Designing a minibinder for a Phd/YefM family antitoxin

The target is a type II toxin-antitoxin system Phd/YefM family antitoxin from Idiomarinaceae.

Target sequence: MQIKTISYIKQNAASLDVEEPIVVTQGGNPVYRIESEASARQRDEAIATLKLMNLAERDIRNQNLLSLSEAKERLERELSTKKFEL

Starting binder: MSEEEERKELYKLLEKALKAFKKAIEELPPEKKRKYEYYFNAVKRLIERAGSVEALINILLIIIDLIKELS

The two are predicted to dock like this:
């Protein structure tokens, strides 16, 4: 974790090294955080994964399990009738 | 149908559903596209970690719901 003043960021914005996140201070107080796009994407994908795991658990709990043939029929119906008319 | 045959058929259905989901994502406005790309990547990871035919069927149903949400 790097600590830089807002003045430093103003002076160096085009060349910031964000391999480690930067905490930006203003008047000695942390006010912003700068991180790489790669790090932000990794975090957001982890959040999406947790949300999908919660949906899967909810479907099992609500007894929404289907046979393979029923799931296949749903997929074929969804692909052919509503969403992929070009 | 044996469990092995069920898994093979299910992986084919999952591949088909993933291709359709990706195509639907490509048609979204940029601000929505990034969110659903995260869901796409997350679903692929869930498929890799699934330990049962039941888990794979649930993942297929999640993809179908995501495709439906995008229409």
């Amino acid at each position: 974790m790097q600590i830089k003043t807002i003045s430093y960021i103003k002076q160096n914005a085009a060349s910031l090294d964000v391999e480690e996140p930067i905490v930006v201070t203003q008047g000695g107080n942390p006010v912003y955080r700068i991180e790489s796009e790669a790090s932000a994407r990794q975090r957001d994908e982890a959040i999406a994964t947790l949300k999908l795991m919660n949906l899967a658990e909810r479907d099992i709990r609500n007894q929404n399990l289907l046979s393979l043939s029923e799931a296949k029929e749903r997929l074929e119906r969804e692909l052919s009738t509503k969403k992929f008319e070009l | 149908m044996s469990e092995e045959e069920e898994r093979k058929e299910l992986y084919k259905l999952l591949e088909k559903a993933l291709k359709a989901f990706k195509k639907a994502i490509e048609e979204l406005p940029p601000e929505k596209k990034r969110k659903y790309e995260y869901y796409f990547n997350a679903v692929k990871r869930l498929i890799e970690r699934a330990g049962s035919v039941e888990a794979l069927i649930n993942i297929l149903l999640i993809i179908i719901d995501l495709i439906k949400e995008l229409s």

All structures and binding effects described here are computed predictions, with no measurements behind them.

1. The first design is L10→A/Y38→A. Binder L10, in helix 1, touches target L68, while Y38, in helix 2, lies against target R41, D44 and E45. The predicted effect is positive, and this becomes the parent sequence. A38 keeps D44 and E45, and binder L13 picks up L68 as A10 all but lets go. Less bulk may let the helices settle better, though either mutation could be responsible.

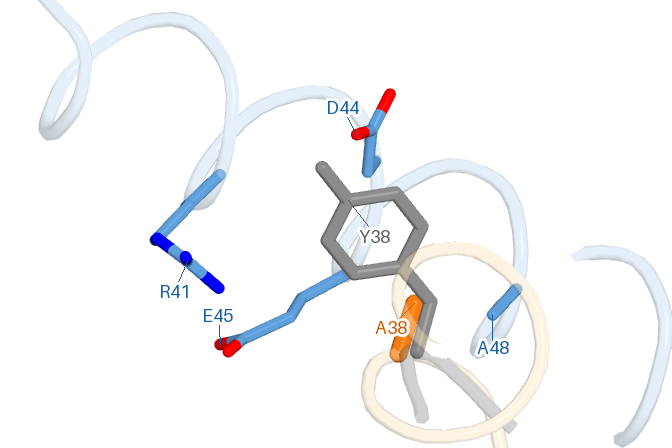
Y38→A beside target R41, D44, E45 and A48, with the old side chain gray, the new one orange and target residues blue. Here and below, any dashes link polar atoms that lie close in one sampled model; the discussion ignores those that don't recur across predictions.

2. L13→W/A17→I changes helix 1, where L13 meets target L68, K72 and L75, and A17 meets L75. This has a negative predicted effect. W13 trades L68 for E76, and I17 reaches L79, but binder K16 loses both L75 and L79. The larger side chains may crowd out their neighbor.

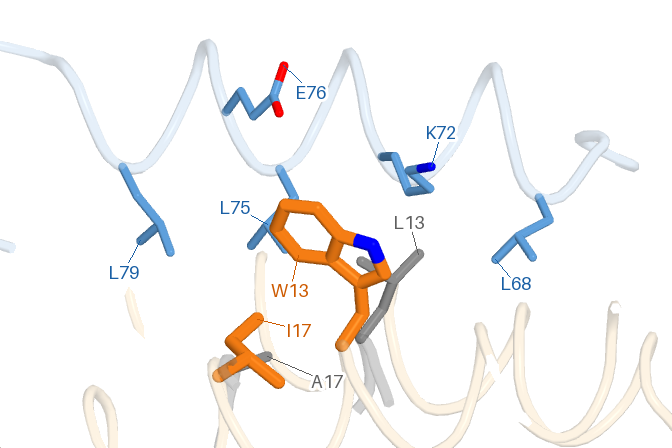
L13→W/A17→I with target L68, K72, L75, E76 and L79.

3. Next is A10→Q/A17→Y/I62→M. A10 grazes target L68, A17 touches L75, and I62, in helix 3, rests on target A56. The predicted effect is strongly negative. No reliable complex emerges, so there are no contacts to interpret. A tyrosine may not fit at position 17, but that is a guess.

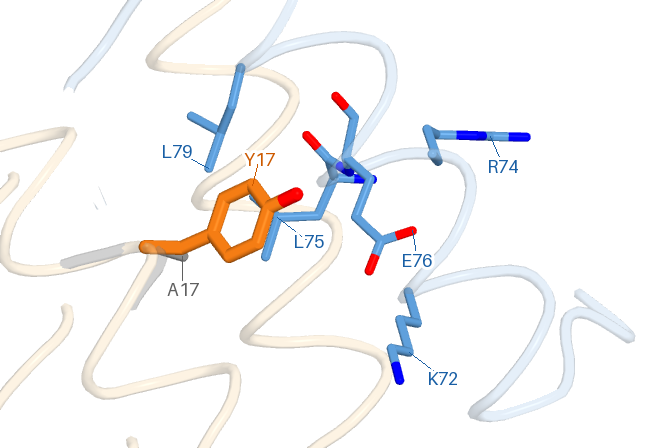
A17→Y overlaid on the parent's pose, near target K72, L75, E76 and L79.

4. In E6→L/Y39→W, the outgoing glutamate contacts target L68, and the tyrosine covers target A48 and L52. Here the prediction is negative. W39 adds K51, while L6 hardly reaches L68. The contacts offer no clear explanation, though the wider ring might sit awkwardly against the target helix.

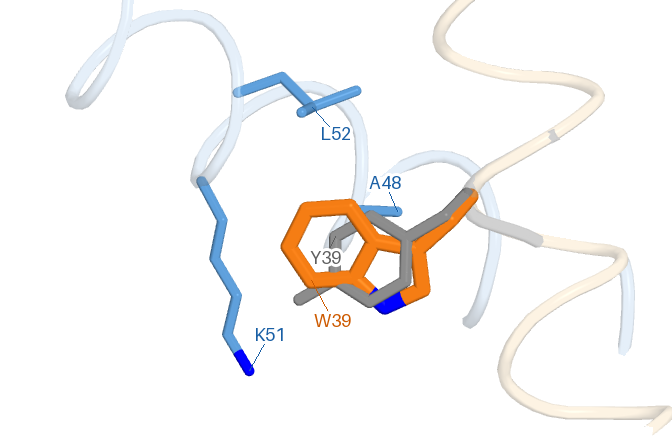
Y39→W against target A48, K51 and L52.

5. K16→I/A24→L replaces a lysine lying along target L75 and L79 and an alanine touching target F84. The predicted effect is neutral. I16 keeps only L75, L24 stays on F84, and binder K23 joins it there. Small gains and losses may cancel.

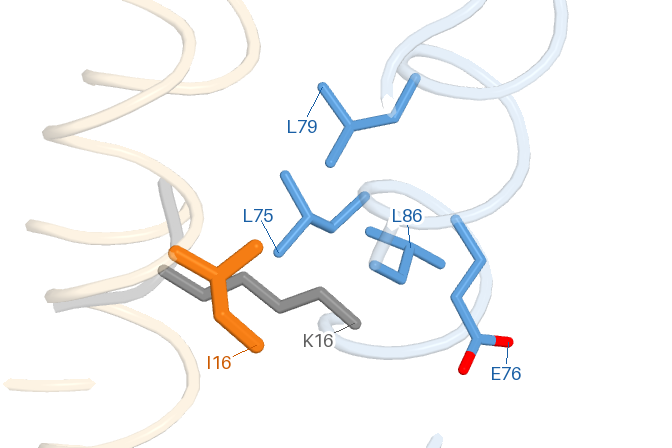
K16→I near target L75, E76, L79 and L86.

6. A42→P/L61→Q alters helices 2 and 3. A42 sits against target A48 and T49, and L61 against target L66 and A71. The pair has a positive predicted effect and becomes the parent sequence. Q61 still touches L66 and hydrogen-bonds to the backbone of target N64 and L66. P42 shifts to target E45, and binder I62 gains L55. A polar side chain plausibly suits this loop, whose backbone offers bonding partners, but the proline may contribute too.

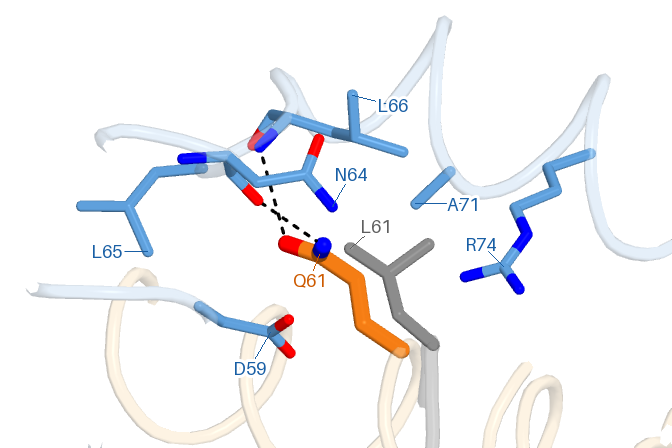
L61→Q with target D59, N64, L65, L66, A71 and R74.

7. E6→I/K68→N swaps residues that touch target L68 and E78, respectively. The predicted effect is negligible. Both replacements keep those partners; elsewhere, binder Q61 gains a hydrogen bond to target D59 and binder I64 loses E78. Neither mutated site seems to depend on its charge.

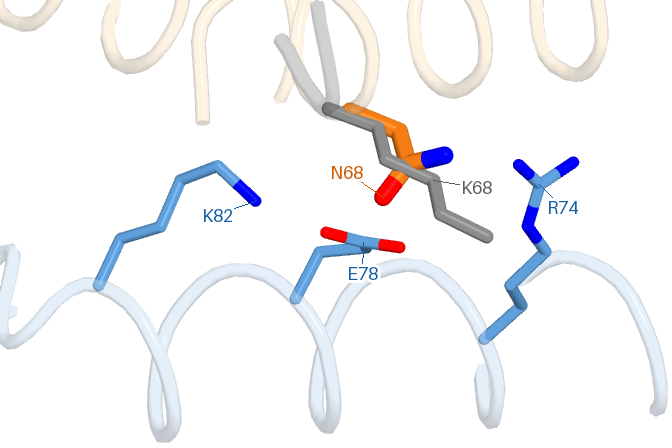
K68→N near target R74, E78 and K82.

8. With E6→K/Q61→N, the glutamate beside target L68 reverses charge, and the glutamine bonded to the target's loop backbone shortens. The predicted effect is neutral. K6 still meets L68. N61 gives up the loop hydrogen bonds but keeps L66 and bonds to target R74, which may compensate.

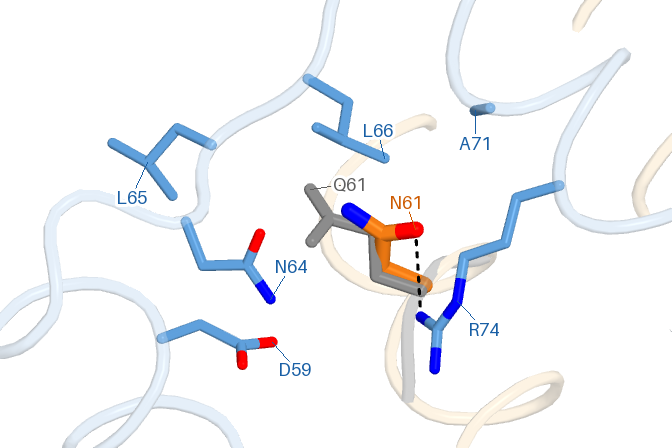
Q61→N with target N64, L66, A71 and R74.

9. E9→L/K68→E removes a glutamate that touches target L68 and forms a salt bridge with K72, along with the lysine against target E78. The prediction is essentially unchanged. L9 keeps L68 without the bridge. Binder E68 pairs with target R74 but sits near the like-charged E78, so attraction and repulsion may roughly balance.

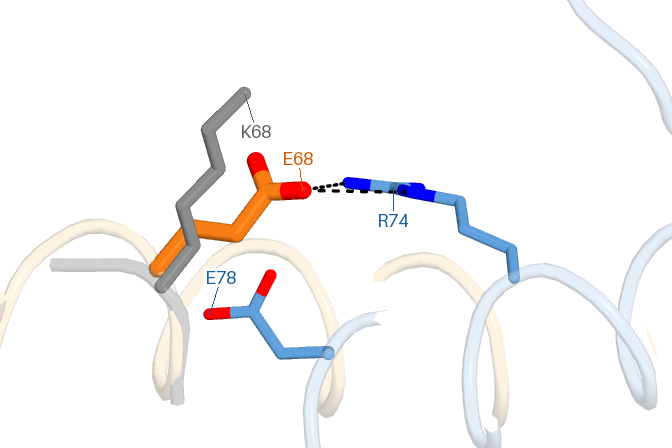
K68→E beside target R74 and E78.

10. Now comes L13→S/R34→I/V43→Y. L13 leans on target K72, R34 forms salt bridges with target E37 and D44, and V43 touches target L52. The predicted effect is sharply negative. S13 only brushes the target, I34 has no lasting contact, and Y43 stays on L52. Losing both hydrophobic packing and charge pairing is a likely cause, though their shares are unknown.

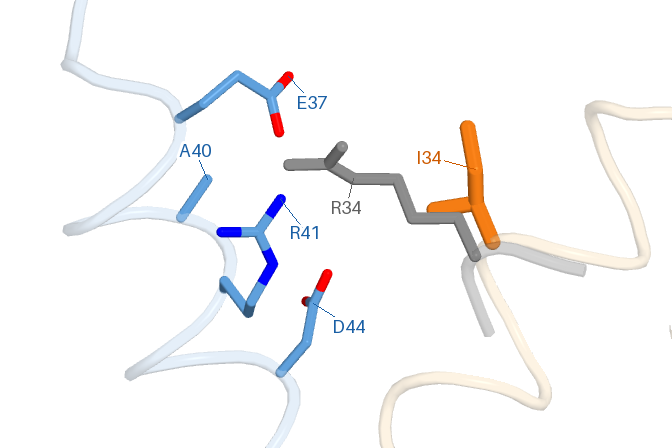
R34→I near target E37, A40, R41 and D44.

11. E6→K/A10→I/V43→L involves two residues facing target L68, with A10 only just in reach, and the valine on target L52. No real predicted effect follows. K6 and I10 both contact L68, and L43 keeps L52. Restoring bulk at position 10 seems to offer little.

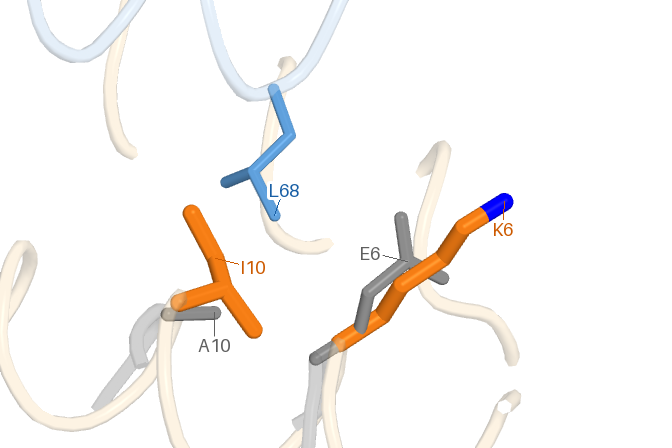
E6→K/A10→I around target L68.

12. In A38→N/P42→L/L60→W, the old residues contact target D44, contact E45, and skim A71 and L75, in that order. The design's predicted effect is strongly negative. Its placement on the target is too uncertain to read contacts from. Every mutation adds bulk, so crowding is possible, but none can be singled out.

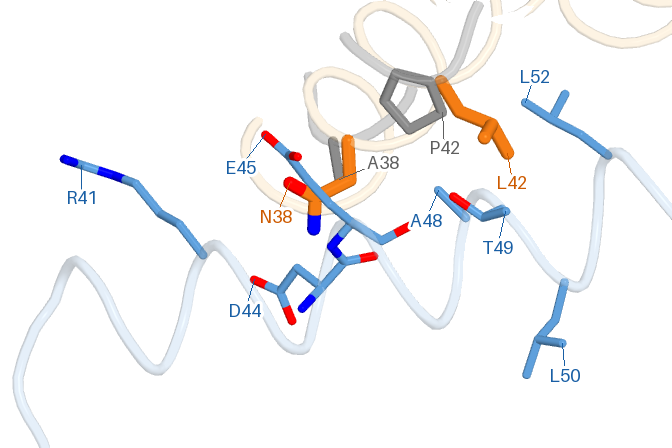
P42→L/A38→N overlaid on the parent's pose, near target D44, E45, A48 and T49.

13. E9→R/R45→T/I57→F touches all three helices. E9 pairs with target K72, R45 pairs with target E45, and I57 lies against target S67 and L68. The predicted effect comes out negative. Both salt bridges vanish: R9 keeps only L68, and T45 makes no stable contact. F57 also retains only L68. Since E9's bridge was lost without net cost in design 9, losing R45 or enlarging position 57 may matter more.

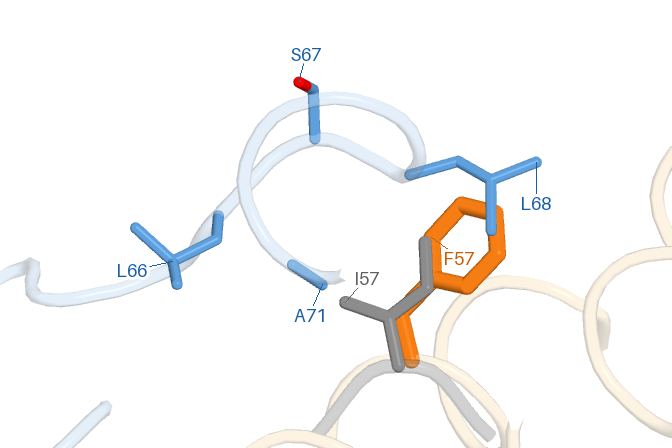
I57→F with target L66, S67, L68 and A71.

14. I57→V/I62→L/I67→M reshapes helix 3. I57 contacts target S67 and L68, I62 contacts L55 and A56, and I67 scarcely reaches L79. The predicted effect is positive, giving a new parent sequence. V57 keeps L68, L62 adds L52, and M67 nestles against L75 and F84. Binder K16, K19 and A20 also gain target L86. Better-fitting hydrophobic shapes probably help, although the mutations are not tested separately.

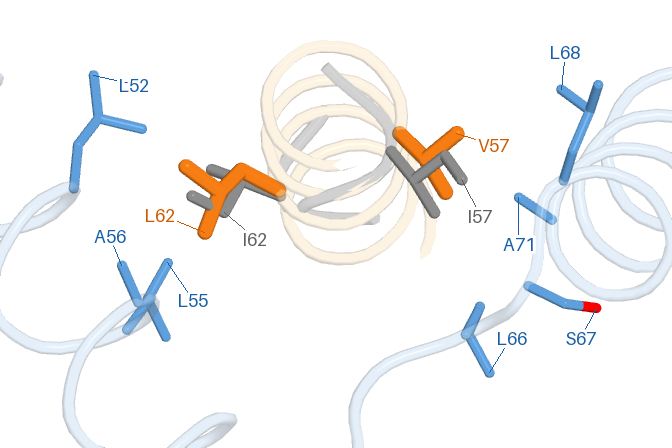
I62→L/I57→V with target L52, L55, A56, S67 and L68.

15. V43→L/D65→R changes the valine on target L52 and an aspartate close to the like-charged target D59. The predicted effect is neutral. L43 keeps L52, while R65 touches L55 and forms a salt bridge with D59. The contacts do not explain why this better charge match brings no gain.

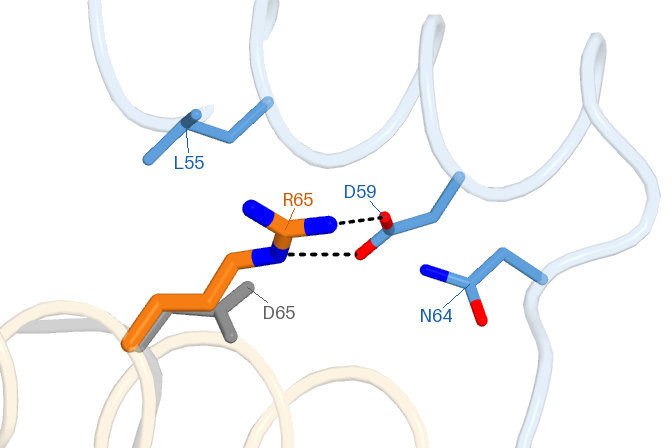
D65→R near target L55, D59 and N64.

16. E6→Q/S71→A pairs the glutamate on target L68 with the binder's terminal serine, which lightly touches target E78, K83 and F84. The prediction hardly moves. Q6 holds L68, A71 just brushes K83, and binder K16 loses target L86. Both mutated positions appear peripheral.

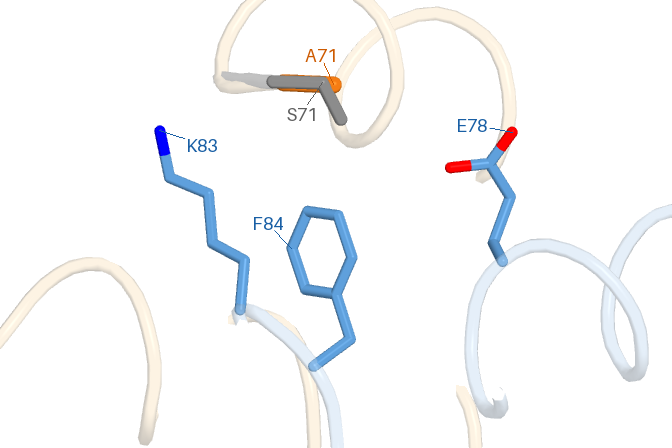
S71→A near target E78, K83 and F84.

17. A17→W/N58→F/L60→Y introduces aromatic rings. A17 touches target L75, N58 grazes L65, and L60 sits on A71. The predicted effect is negative. Contacts spread: W17 adds target L79 and F84, F58 engages A56, I60 and L65, and Y60 adds L68, K72 and L75. But binder E9 loses L68, and K16 and K19 lose L86, suggesting that the rings disturb the existing fit.

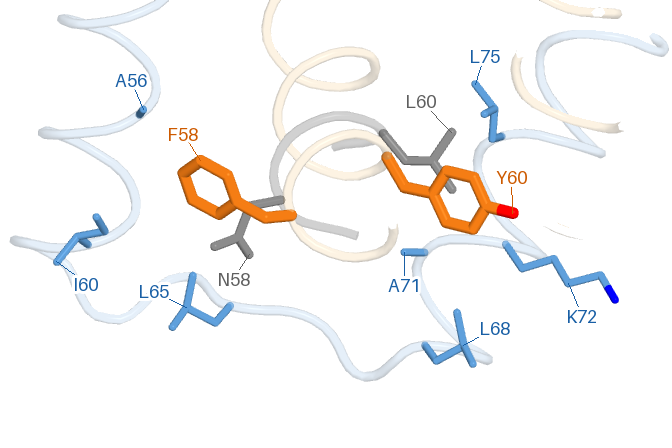
L60→Y/N58→F with target A56, I60, L65, L68, A71, K72 and L75.

The best overall is design 14, which carries L10→A/Y38→A/A42→P/I57→V/L61→Q/I62→L/I67→M. Its modelled interface is confident, and it is predicted to bind far better than the starting binder.

Final binder: MSEEEERKEAYKLLEKALKAFKKAIEELPPEKKRKYEAYFNPVKRLIERAGSVEALVNILQLIIDLMKELS

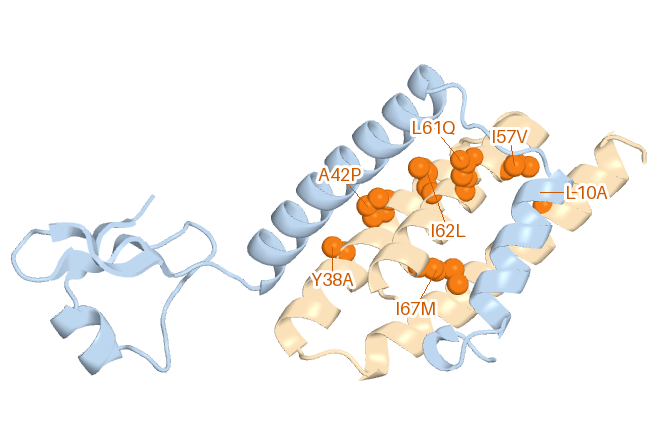
The final complex, with the target pale blue, the binder pale orange and side chains changed from the start as orange spheres.

For this target, the predictions favor hydrophobic side chains fitted by shape. Binder Y39, V43 and L62 gather around target L52. L13, A17, V57, L60, I64 and M67 cover the target helix bearing L68, A71 and L75, with M67 also reaching F84. Position 61 does well with an amide, glutamine or asparagine, beside the target loop at L66. Facing target E37, D44 and E45, the predictions favor arginines at 34 and 45, with compact residues at 38 and 42. Position 6 tolerates varied chemistry, and adding salt bridges at 65 or 68 brings no net predicted gain.

The main thing to avoid is excess bulk. Every design that enlarges A17 or puts an aromatic ring at 60 fares worse, as do those with tryptophan at 13 or 39, or without either arginine. These mutations always arrive with others, so each warning is an inference.